# Shaping a nanobody against a DUF6438 domain-containing protein

The target was a DUF6438 domain-containing protein from Sphingomonadaceae.

Target sequence: MKTVKLAAACGALAALGACATAAPGVAPAPAAGAPTSIAISVGPCFGFCPVYDVRVAADGAVVFTGERHTAVLGTRERRAAPDVYRALAADLAPFRPADGSTTAVPCTVSITDMATYTITWTGAAGQQTVATHRGGCREGAGRDLDVVLRAVPQRLGIEDWMRQTTRPGVSRG

Starting nanobody: QVQLVETGGGLVQPGGSLRLSCTASGFIFSYSLMTWYRQAPGKQRELVAVILTGFDFTNYTDSVRGRFTISRDNTKNMVYLQMNSLKPEDTAVYYCNVISNKSWGQGTQVTVSS

Computed backbone of the complex, before any changes:
């Protein structure tokens, strides 16, 4: 009977849709040109520093990928409060270069053997703006950025995942 | 607009203690990197201490580690700097800020003199 087919389809779709509609809070729409996510990539040092990527979206979604010397290897996900994204974005904003560009943050004096960071702001249309930062910078804008970046694991709740872990048979770098 | 008011400075003998207070408004205080800086006469402003207000993350410049303690009261939007075992080289105007803000308060003068 043709009526049985329509009834079954409506019932299944309505039930699943109703269960997923109760979202907490409505985040304000981002301004035109504002980033929708920030990714931080932590590269190797000359030792056993953790090597990983983390991305945080404006809605608080956090995606971590451990590459080397991290307690977690591979991908993990969690959710931070949206205010965490906004606070991190505000702290990183002074270091964001011109839209669509890639620029190194100035660092005239740095400690050797420290990781390099890559910060990527991604906008709503997928456009990317990139800053690079040499870790261990001792003065100026690079010092302030180093302070911001060292707090990221606690800020995004990834400290237990990124914790330095040395595995037998794995080389430095 | 970020506003920062520093208080608690004064004149103290070497080995003495002071507690600085910072009232902060105009930004998201929760989960912020709050800082203390100092500027001695003729010197560049230098970072002294950092706290991430939503967590137990602090850090200090080497010259004050073990003598100074940064803390916060998130219910009052306040940050503190407890300064113990003060030395003449700690003499400076002390400023609080959120790490990326470029505007500064008036600061509070700390003078350590025998």
């Amino acid at each position: 009977m043709k009526t049985v087919k329509l009834a079954a389809a409506c019932g299944a779709l309505a039930a699943l849709g109703a269960c997923a509609t109760a979202a907490p809070g409505v985040a304000p729409a981002p301004a035109a040109g504002a980033p929708t996510s920030i990714a931080i990539s932590v590269g190797p040092c000359f030792g056993f520093c953790p090597v990983y990527d983390v991305r945080v979206a404006a809605d608080g979604a956090v995606v971590f990928t451990g590459e080397r010397h991290t307690a977690v290897l591979g991908t993990r996900e969690r959710r931070a409060a949206p205010d965490v994204y906004r606070a991190l974005a505000a702290d990183l904003a002074p270091f964001r270069p011109a839209d669509g560009s890639t620029t190194a943050v100035p660092c005239t004096v740095s400690i050797t053997d420290m990781a390099t960071y890559t910060i990527t702001w991604t906008g709503a249309a997928g456009q990317q703006t990139v800053a690079t930062h040499r870790g261990g910078c001792r003065e100026g804008a690079g010092r302030d950025l180093d302070v911001v970046l060292r707090a990221v694991p606690q800020r995004l709740g990834i400290e237990d995942w990124m914790r330095q872990t040395t595995r037998p048979g794995v080389s430095r770098g | 607009q970020v506003q920062l008011v520093e208080t608690g400075g004064g004149l103290v003998q070497p080995g003495g203690s002071l507690r600085l207070s910072c009232t902060a408004s105009g930004f998201i205080f929760s989960y912020s990197l709050m800082t203390w800086y100092r500027q001695a006469p003729g010197k560049q402003r230098e970072l002294v201490a950092v706290i991430l207000t939503g967590f137990d993350f602090t850090n200090y410049t080497d010259s004050v580690r073990g003598r100074f303690t940064i803390s916060r009261d998130n219910t009052k939007n306040m940050v503190y700097l407890q300064m113990n075992s003060l030395k003449p080289e700690d003499t400076a105007v002390y400023y609080c800020n959120v790490i990326s803000n470029k505007s500064w308060g008036q600061g509070t003068q700390v003078t350590v003199s025998s």

The site was largely helical, spanning target residues Asp83 to Pro94 and Arg143 to Arg155, with small hydrophobic side chains set among charged ones. Numbering is sequential along each chain and follows no antibody scheme. None of these nanobodies was made or assayed, so all structures and binding effects are predictions.

## 1. S32D

Ser32, in the nanobody's CDR1, only grazed the target's Arg155. Aspartate here was expected to reduce affinity sharply, and the starting design remained the current lead. No reliable pose emerged, perhaps because the new carboxylate was repelled by the target's nearby Asp91.

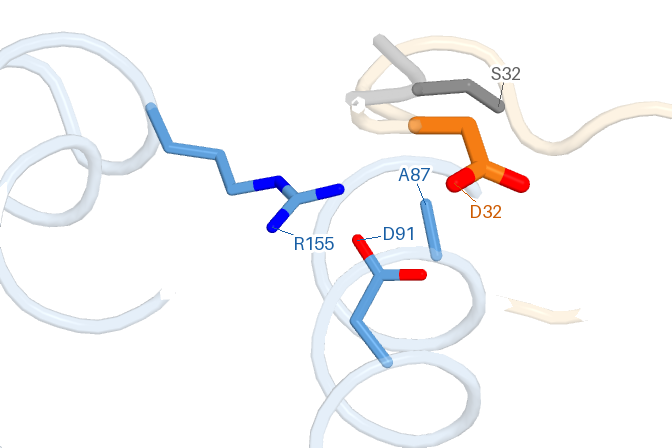
S32D overlaid on the earlier pose, with the old side chain gray, the new one orange and target Ala87, Asp91 and Arg155 blue. Only one of the repeated predictions is pictured each time, with dashes for its possible hydrogen bonds; only those that persist from model to model count as bonds in the text.

## 2. L33R

CDR1's Leu33 rested against target Val148, Ala151 and Arg155. With arginine in its place, affinity was expected to fall steeply, and the change was dropped. The nanobody could not be placed with confidence; a long cation probably suited neither the hydrophobic patch nor the neighboring Arg155.

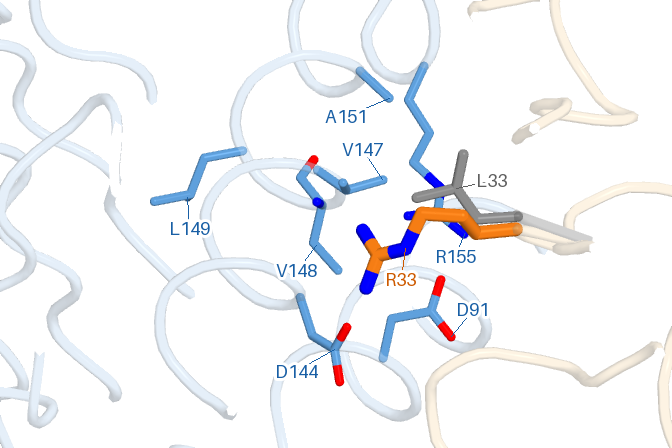
L33R overlaid on the earlier pose, near target Val148, Ala151 and Arg155.

## 3. Y31L

Tyr31 of CDR1 lay against target Asp83 and Val84, its backbone hydrogen-bonded to Arg155. Leucine was expected to enhance affinity, and this variant became the current lead. Leu31 kept all those contacts, while the nanobody's Leu33 reached target Val147 and its Ile28 left Arg86. A smaller hydrophobic side chain may have let the loop settle better.

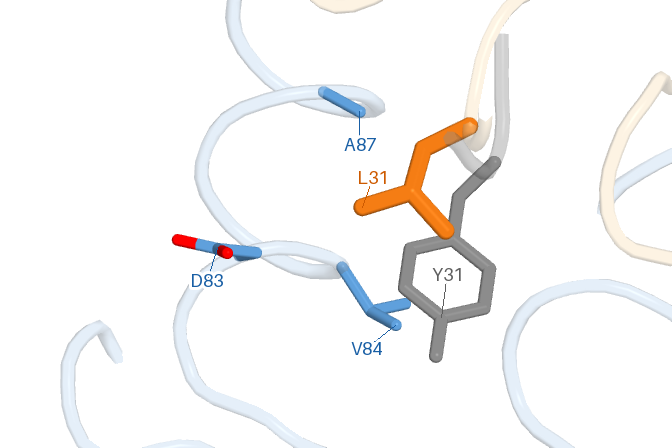
Y31L beside target Asp83, Val84 and Ala87.

## 4. L52P

In CDR2, Leu52 leaned on the target's Arg155. A large reduction in affinity was expected from proline, so leucine stayed. The model found no convincing pose. Proline has less reach and constrains the backbone, either of which could have upset the loop's fit.

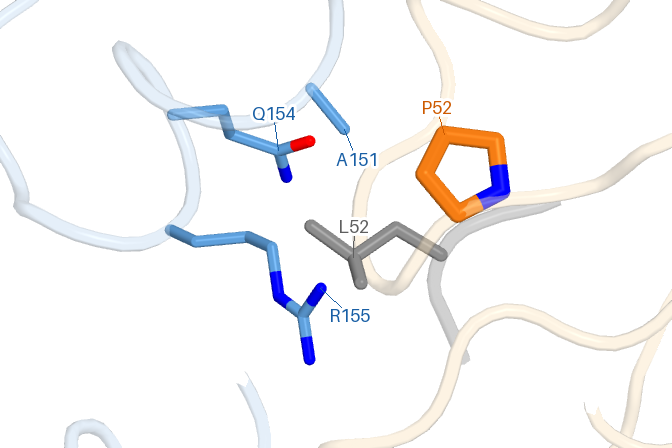
L52P near target Ala151, Gln154 and Arg155.

## 5. L31N

The nanobody's Leu31 touched target Asp83 and Val84, with its backbone bonded to Arg155. Asparagine was expected to reduce affinity greatly and was not kept. No dependable pose was found. Since the two side chains are similar in size, lost hydrophobic contact with Val84 seemed the likelier cause.

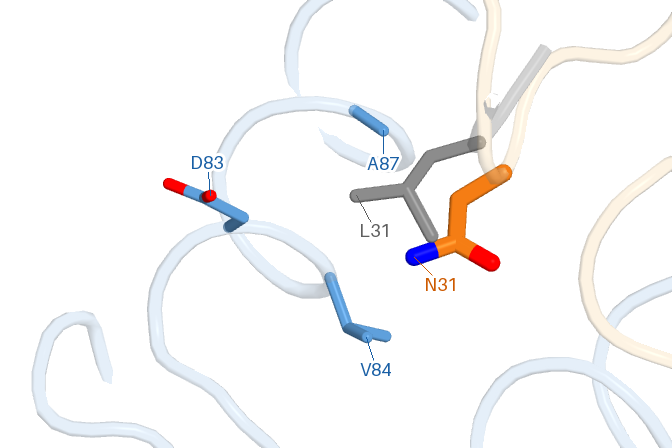
L31N overlaid on the earlier pose, beside target Asp83, Val84 and Ala87.

## 6. L33I

Leu33 of the current lead covered target Val147, Val148 and Ala151. Its isomer isoleucine was expected to reduce affinity substantially, and the lead stood. Ile33 touched Val148 and Arg155 but missed Val147 and Ala151, and the nanobody's Phe57 lost target Arg150. Branching closer to the backbone apparently gave the wrong shape for this patch.

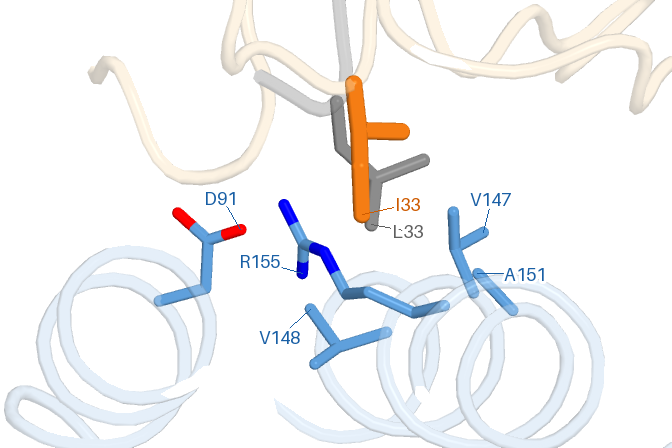
L33I among target Val147, Val148, Ala151 and Arg155.

## 7. V50E and F57Y

Both changes fell in CDR2, where Val50 touched target Val147, and Phe57 lay across Arg150, Ala151 and Gln154. Together they were expected to enhance affinity, and both passed into the current lead.

Glu50 retained Val147 and formed a salt bridge with Arg150, while Tyr57 preserved the ring's contacts. The nanobody's Arg45 also gained a backbone hydrogen bond with target Arg143, and its Leu52 reached Ala151. The salt bridge was a plausible contributor, but neither change was tried alone.

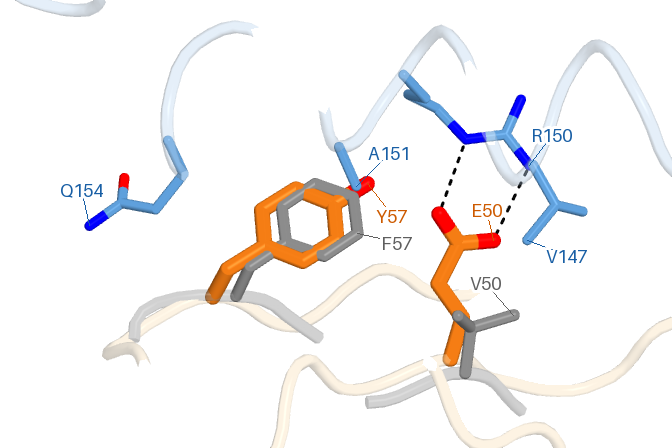
V50E and F57Y with target Val147, Arg150, Ala151 and Gln154.

## 8. Y57F and I99E

The nanobody's Tyr57 spanned target Arg150, Ala151 and Gln154, while Ile99 in CDR3 nestled among Asp91, Asp144, Val147 and Val148. This pair was expected to reduce affinity severely and was discarded. No credible pose remained. Earlier leads had carried Phe57, so suspicion fell on placing glutamate between two target aspartates, though the effects were not separated.

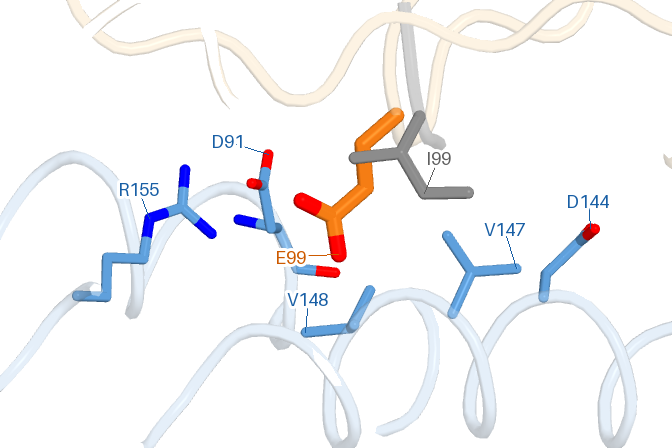
I99E overlaid on the earlier pose, among target Asp91, Asp144, Val147 and Val148.

## 9. Y57D and I99L

The same two nanobody residues changed again: Tyr57, over target Arg150, Ala151 and Gln154, and Ile99, against the two valines and their flanking aspartates. Affinity was expected to drop heavily, and neither change was retained. The binding pose was uncertain. Losing the ring and reshaping the CDR3 side chain could each have disturbed the packing.

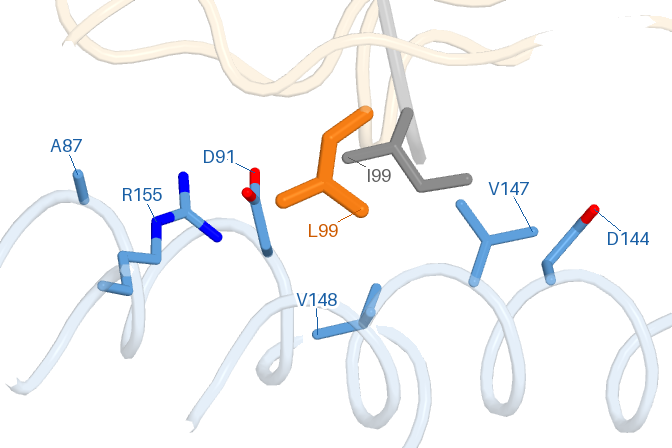
I99L overlaid on the earlier pose, near target Asp91, Asp144, Val147 and Val148.

## 10. I99P

This variant altered only the nanobody's Ile99, which contacted target Asp91, Asp144, Val147 and Val148. Proline was expected to reduce affinity by a wide margin, leaving the current lead in place. The model settled on no trustworthy pose; the compact ring probably could not fill isoleucine's space and may have distorted CDR3.

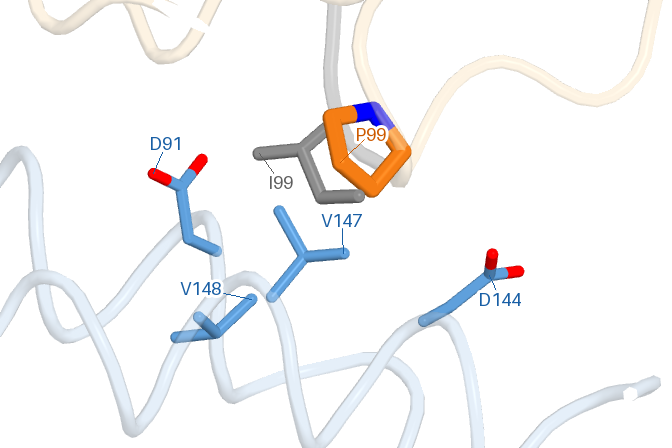
I99P overlaid on the earlier pose, facing target Asp91, Asp144, Val147 and Val148.

## 11. L52K

The nanobody's Leu52 now sat against target Ala151, Gln154 and Arg155. Lysine was expected to reduce affinity drastically and was set aside. The nanobody adopted a different pose, with Lys52 hydrogen-bonded to target Ser41 and salt-bridged to Asp53 and Glu67. A positive charge beside Arg155 may have disfavored the original arrangement, and the new pairings evidently did not compensate.

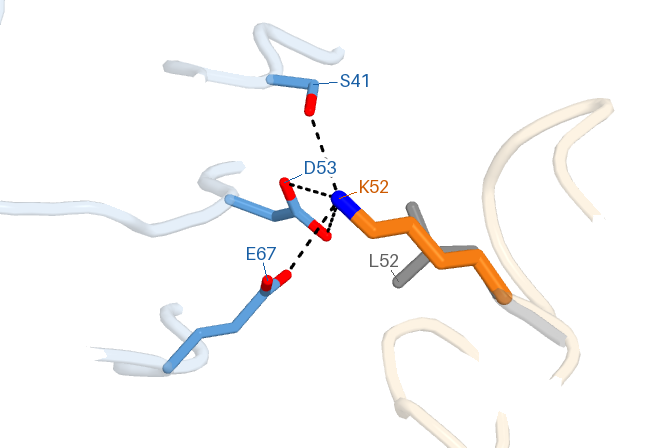
L52K with target Ser41, Asp53 and Glu67, the earlier binder overlaid on the variant's pose.

## 12. I99D

Ile99 of CDR3 bridged target Val147 and Val148 and the acidic Asp91 and Asp144. A major loss of affinity was expected with aspartate, so isoleucine remained. No pose could be assigned confidently. The change likely both removed hydrophobic packing and crowded like charges together.

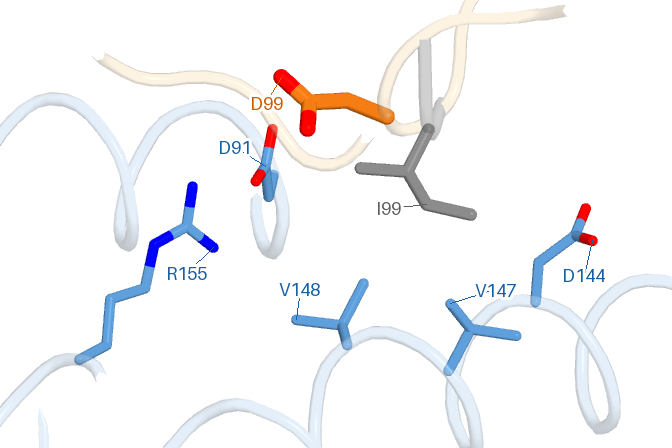
I99D overlaid on the earlier pose, among target Asp91, Asp144, Val147 and Val148.

## 13. N59L and I99L

Asn59 in CDR2 barely reached target Arg150, whereas Ile99 engaged Asp91, Asp144, Val147 and Val148. The two leucines were expected to reduce affinity considerably and were not carried forward. Leu59 packed against Arg150 and the nanobody's Ser100 gained target Ala90, but Leu99 lost Asp91 and Val148. That poorer fit offered an explanation, although the change at 59 may have shared responsibility.

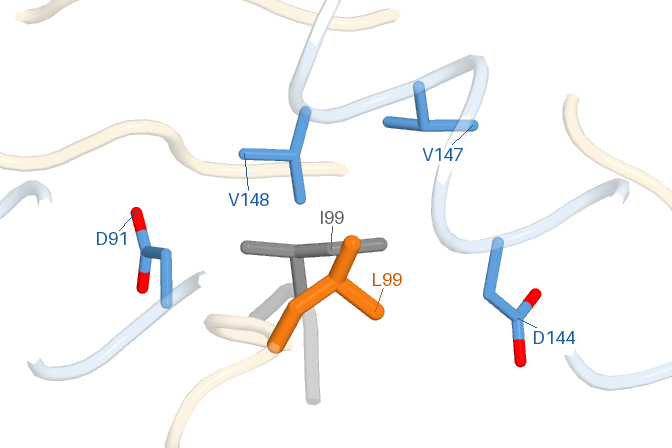
I99L with target Asp91, Asp144, Val147 and Val148.

## 14. L52F

Here phenylalanine replaced the nanobody's Leu52, which met target Ala151, Gln154 and Arg155. It was expected to reduce affinity strongly, and the current lead was unchanged. No reliable pose was obtained. After proline and lysine, this result suggested that the position needed leucine's size and shape as well as its hydrophobicity.

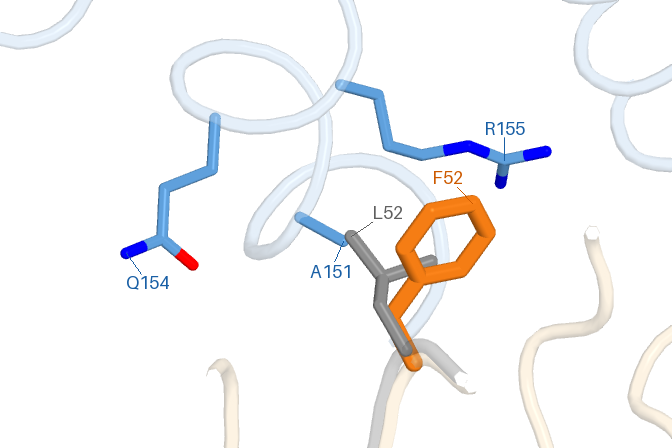
L52F near target Ala151, Gln154 and Arg155.

## 15. L31F and F55L

In the current lead, Leu31 touched target Asp83 and bonded through its backbone to Arg155, while CDR2's Phe55 rested on Gln154 and Arg155. The combination was expected to reduce affinity a great deal and was dropped.

Phe31 added contacts with Ala81 and Val84, but Leu55 lost Gln154. The nanobody's Leu33 also left Val148, its Glu50 left Val147, and its Tyr37 lost a hydrogen bond to Asp144. The whole interface seemed to have shifted, though neither change could be singled out.

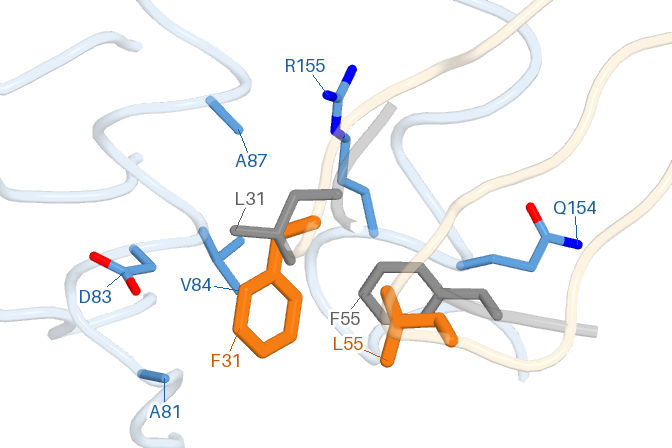
L31F and F55L with target Ala81, Asp83, Val84, Gln154 and Arg155.

## 16. Y57S

The nanobody's Tyr57 ring covered target Arg150, Ala151 and Gln154. Serine was expected to reduce affinity, so tyrosine was kept. Ser57 made only a hydrogen bond to Gln154, while its neighbors Leu52 and Phe55 lost target Ala151 and Arg155, respectively. One polar contact apparently could not replace a broad ring that also supported the loop.

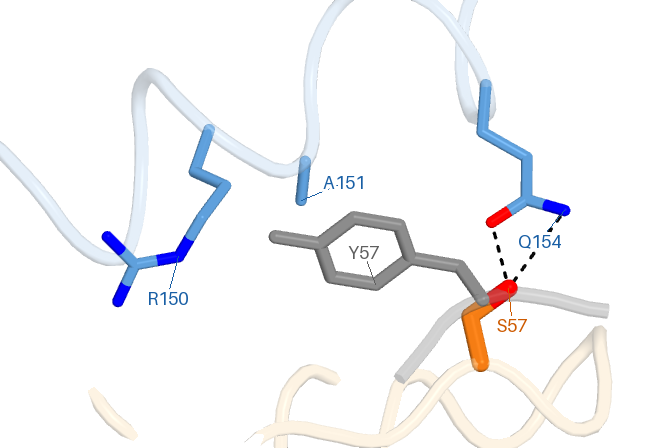
Y57S beside target Arg150, Ala151 and Gln154.

## 17. Y57D

Aspartate now replaced Tyr57 alone, at its contact with target Arg150, Ala151 and Gln154. The expected reduction in affinity was large, and the lead held. Asp57 packed only against Gln154 and came close to the target's Glu159; the nanobody also lost its Arg45 bond to Arg143 and its Leu52 contact with Ala151. Charge repulsion probably compounded the loss of the ring.

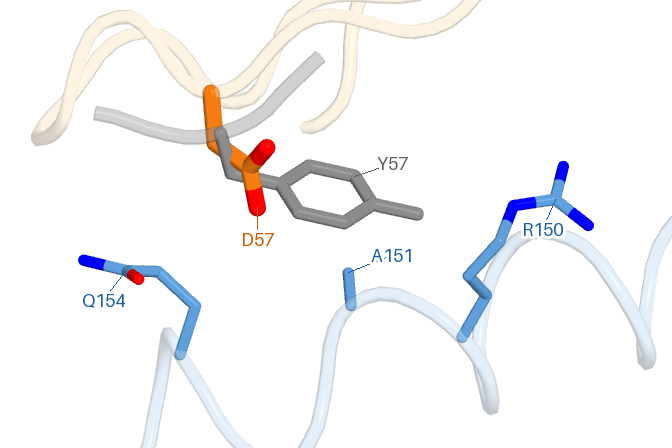
Y57D beside target Arg150, Ala151 and Gln154.

## 18. S32R

Ser32 in CDR1 still made only glancing contact with target Arg155. Arginine was expected to enhance affinity, and the variant became the current lead. Arg32 packed against Ala87 and Asp91 and formed a salt bridge with the latter. The nanobody's Leu33 gained a backbone hydrogen bond to Asp91, and its Leu31 regained Val84. Pairing with Asp91 would explain why opposite charges fared so differently here.

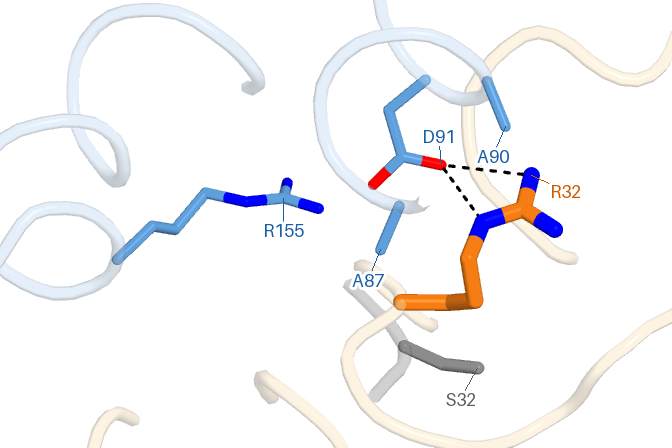
S32R with target Ala87, Ala90, Asp91 and Arg155.

## The final design and the target's preferences

The best design carried Y31L, S32R, V50E and F57Y. Its interface was modelled confidently, and its affinity was expected to be greatly enhanced over the start.

Final nanobody: QVQLVETGGGLVQPGGSLRLSCTASGFIFSLRLMTWYRQAPGKQRELVAEILTGFDYTNYTDSVRGRFTISRDNTKNMVYLQMNSLKPEDTAVYYCNVISNKSWGQGTQVTVSS

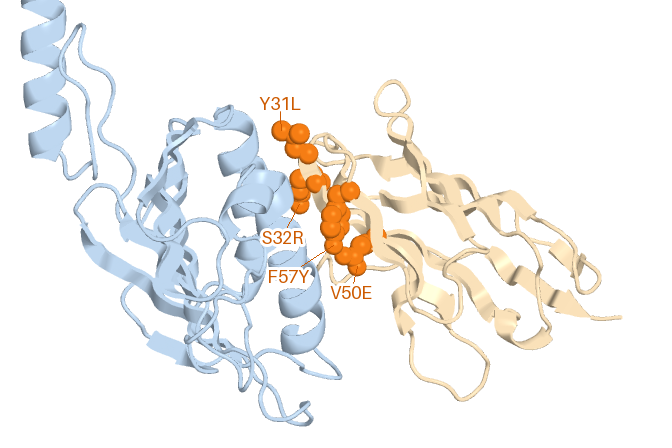
The final complex, with the target pale blue, the nanobody pale orange and side chains that differ from the start as orange spheres.

The predictions favored closely fitted hydrophobic side chains on the nanobody: Leu33 and Ile99 against target Val147 and Val148, Leu52 against Ala151, Gln154 and Arg155, and Leu31 against Asp83 and Val84. They also favored an aromatic ring at 57, over Ala151 and Gln154. Phe55 on Gln154 and Arg155, Ser100 on Pro94, and hydrogen bonds from framework Tyr37 and Arg45 completed the interface, though none was varied alone.

Charges were favored where they met an opposite partner: the nanobody's Arg32 with target Asp91 and, on evidence from a paired change, its Glu50 with Arg150. The predictions argued against acids at nanobody positions 32, 57 and 99, bases at 33 and 52, proline at 52 and 99, and small polar residues at 31 and 57. Even hydrophobic exchanges such as L33I and L52F were disfavored, suggesting that this target wanted the right shape as much as the right chemistry.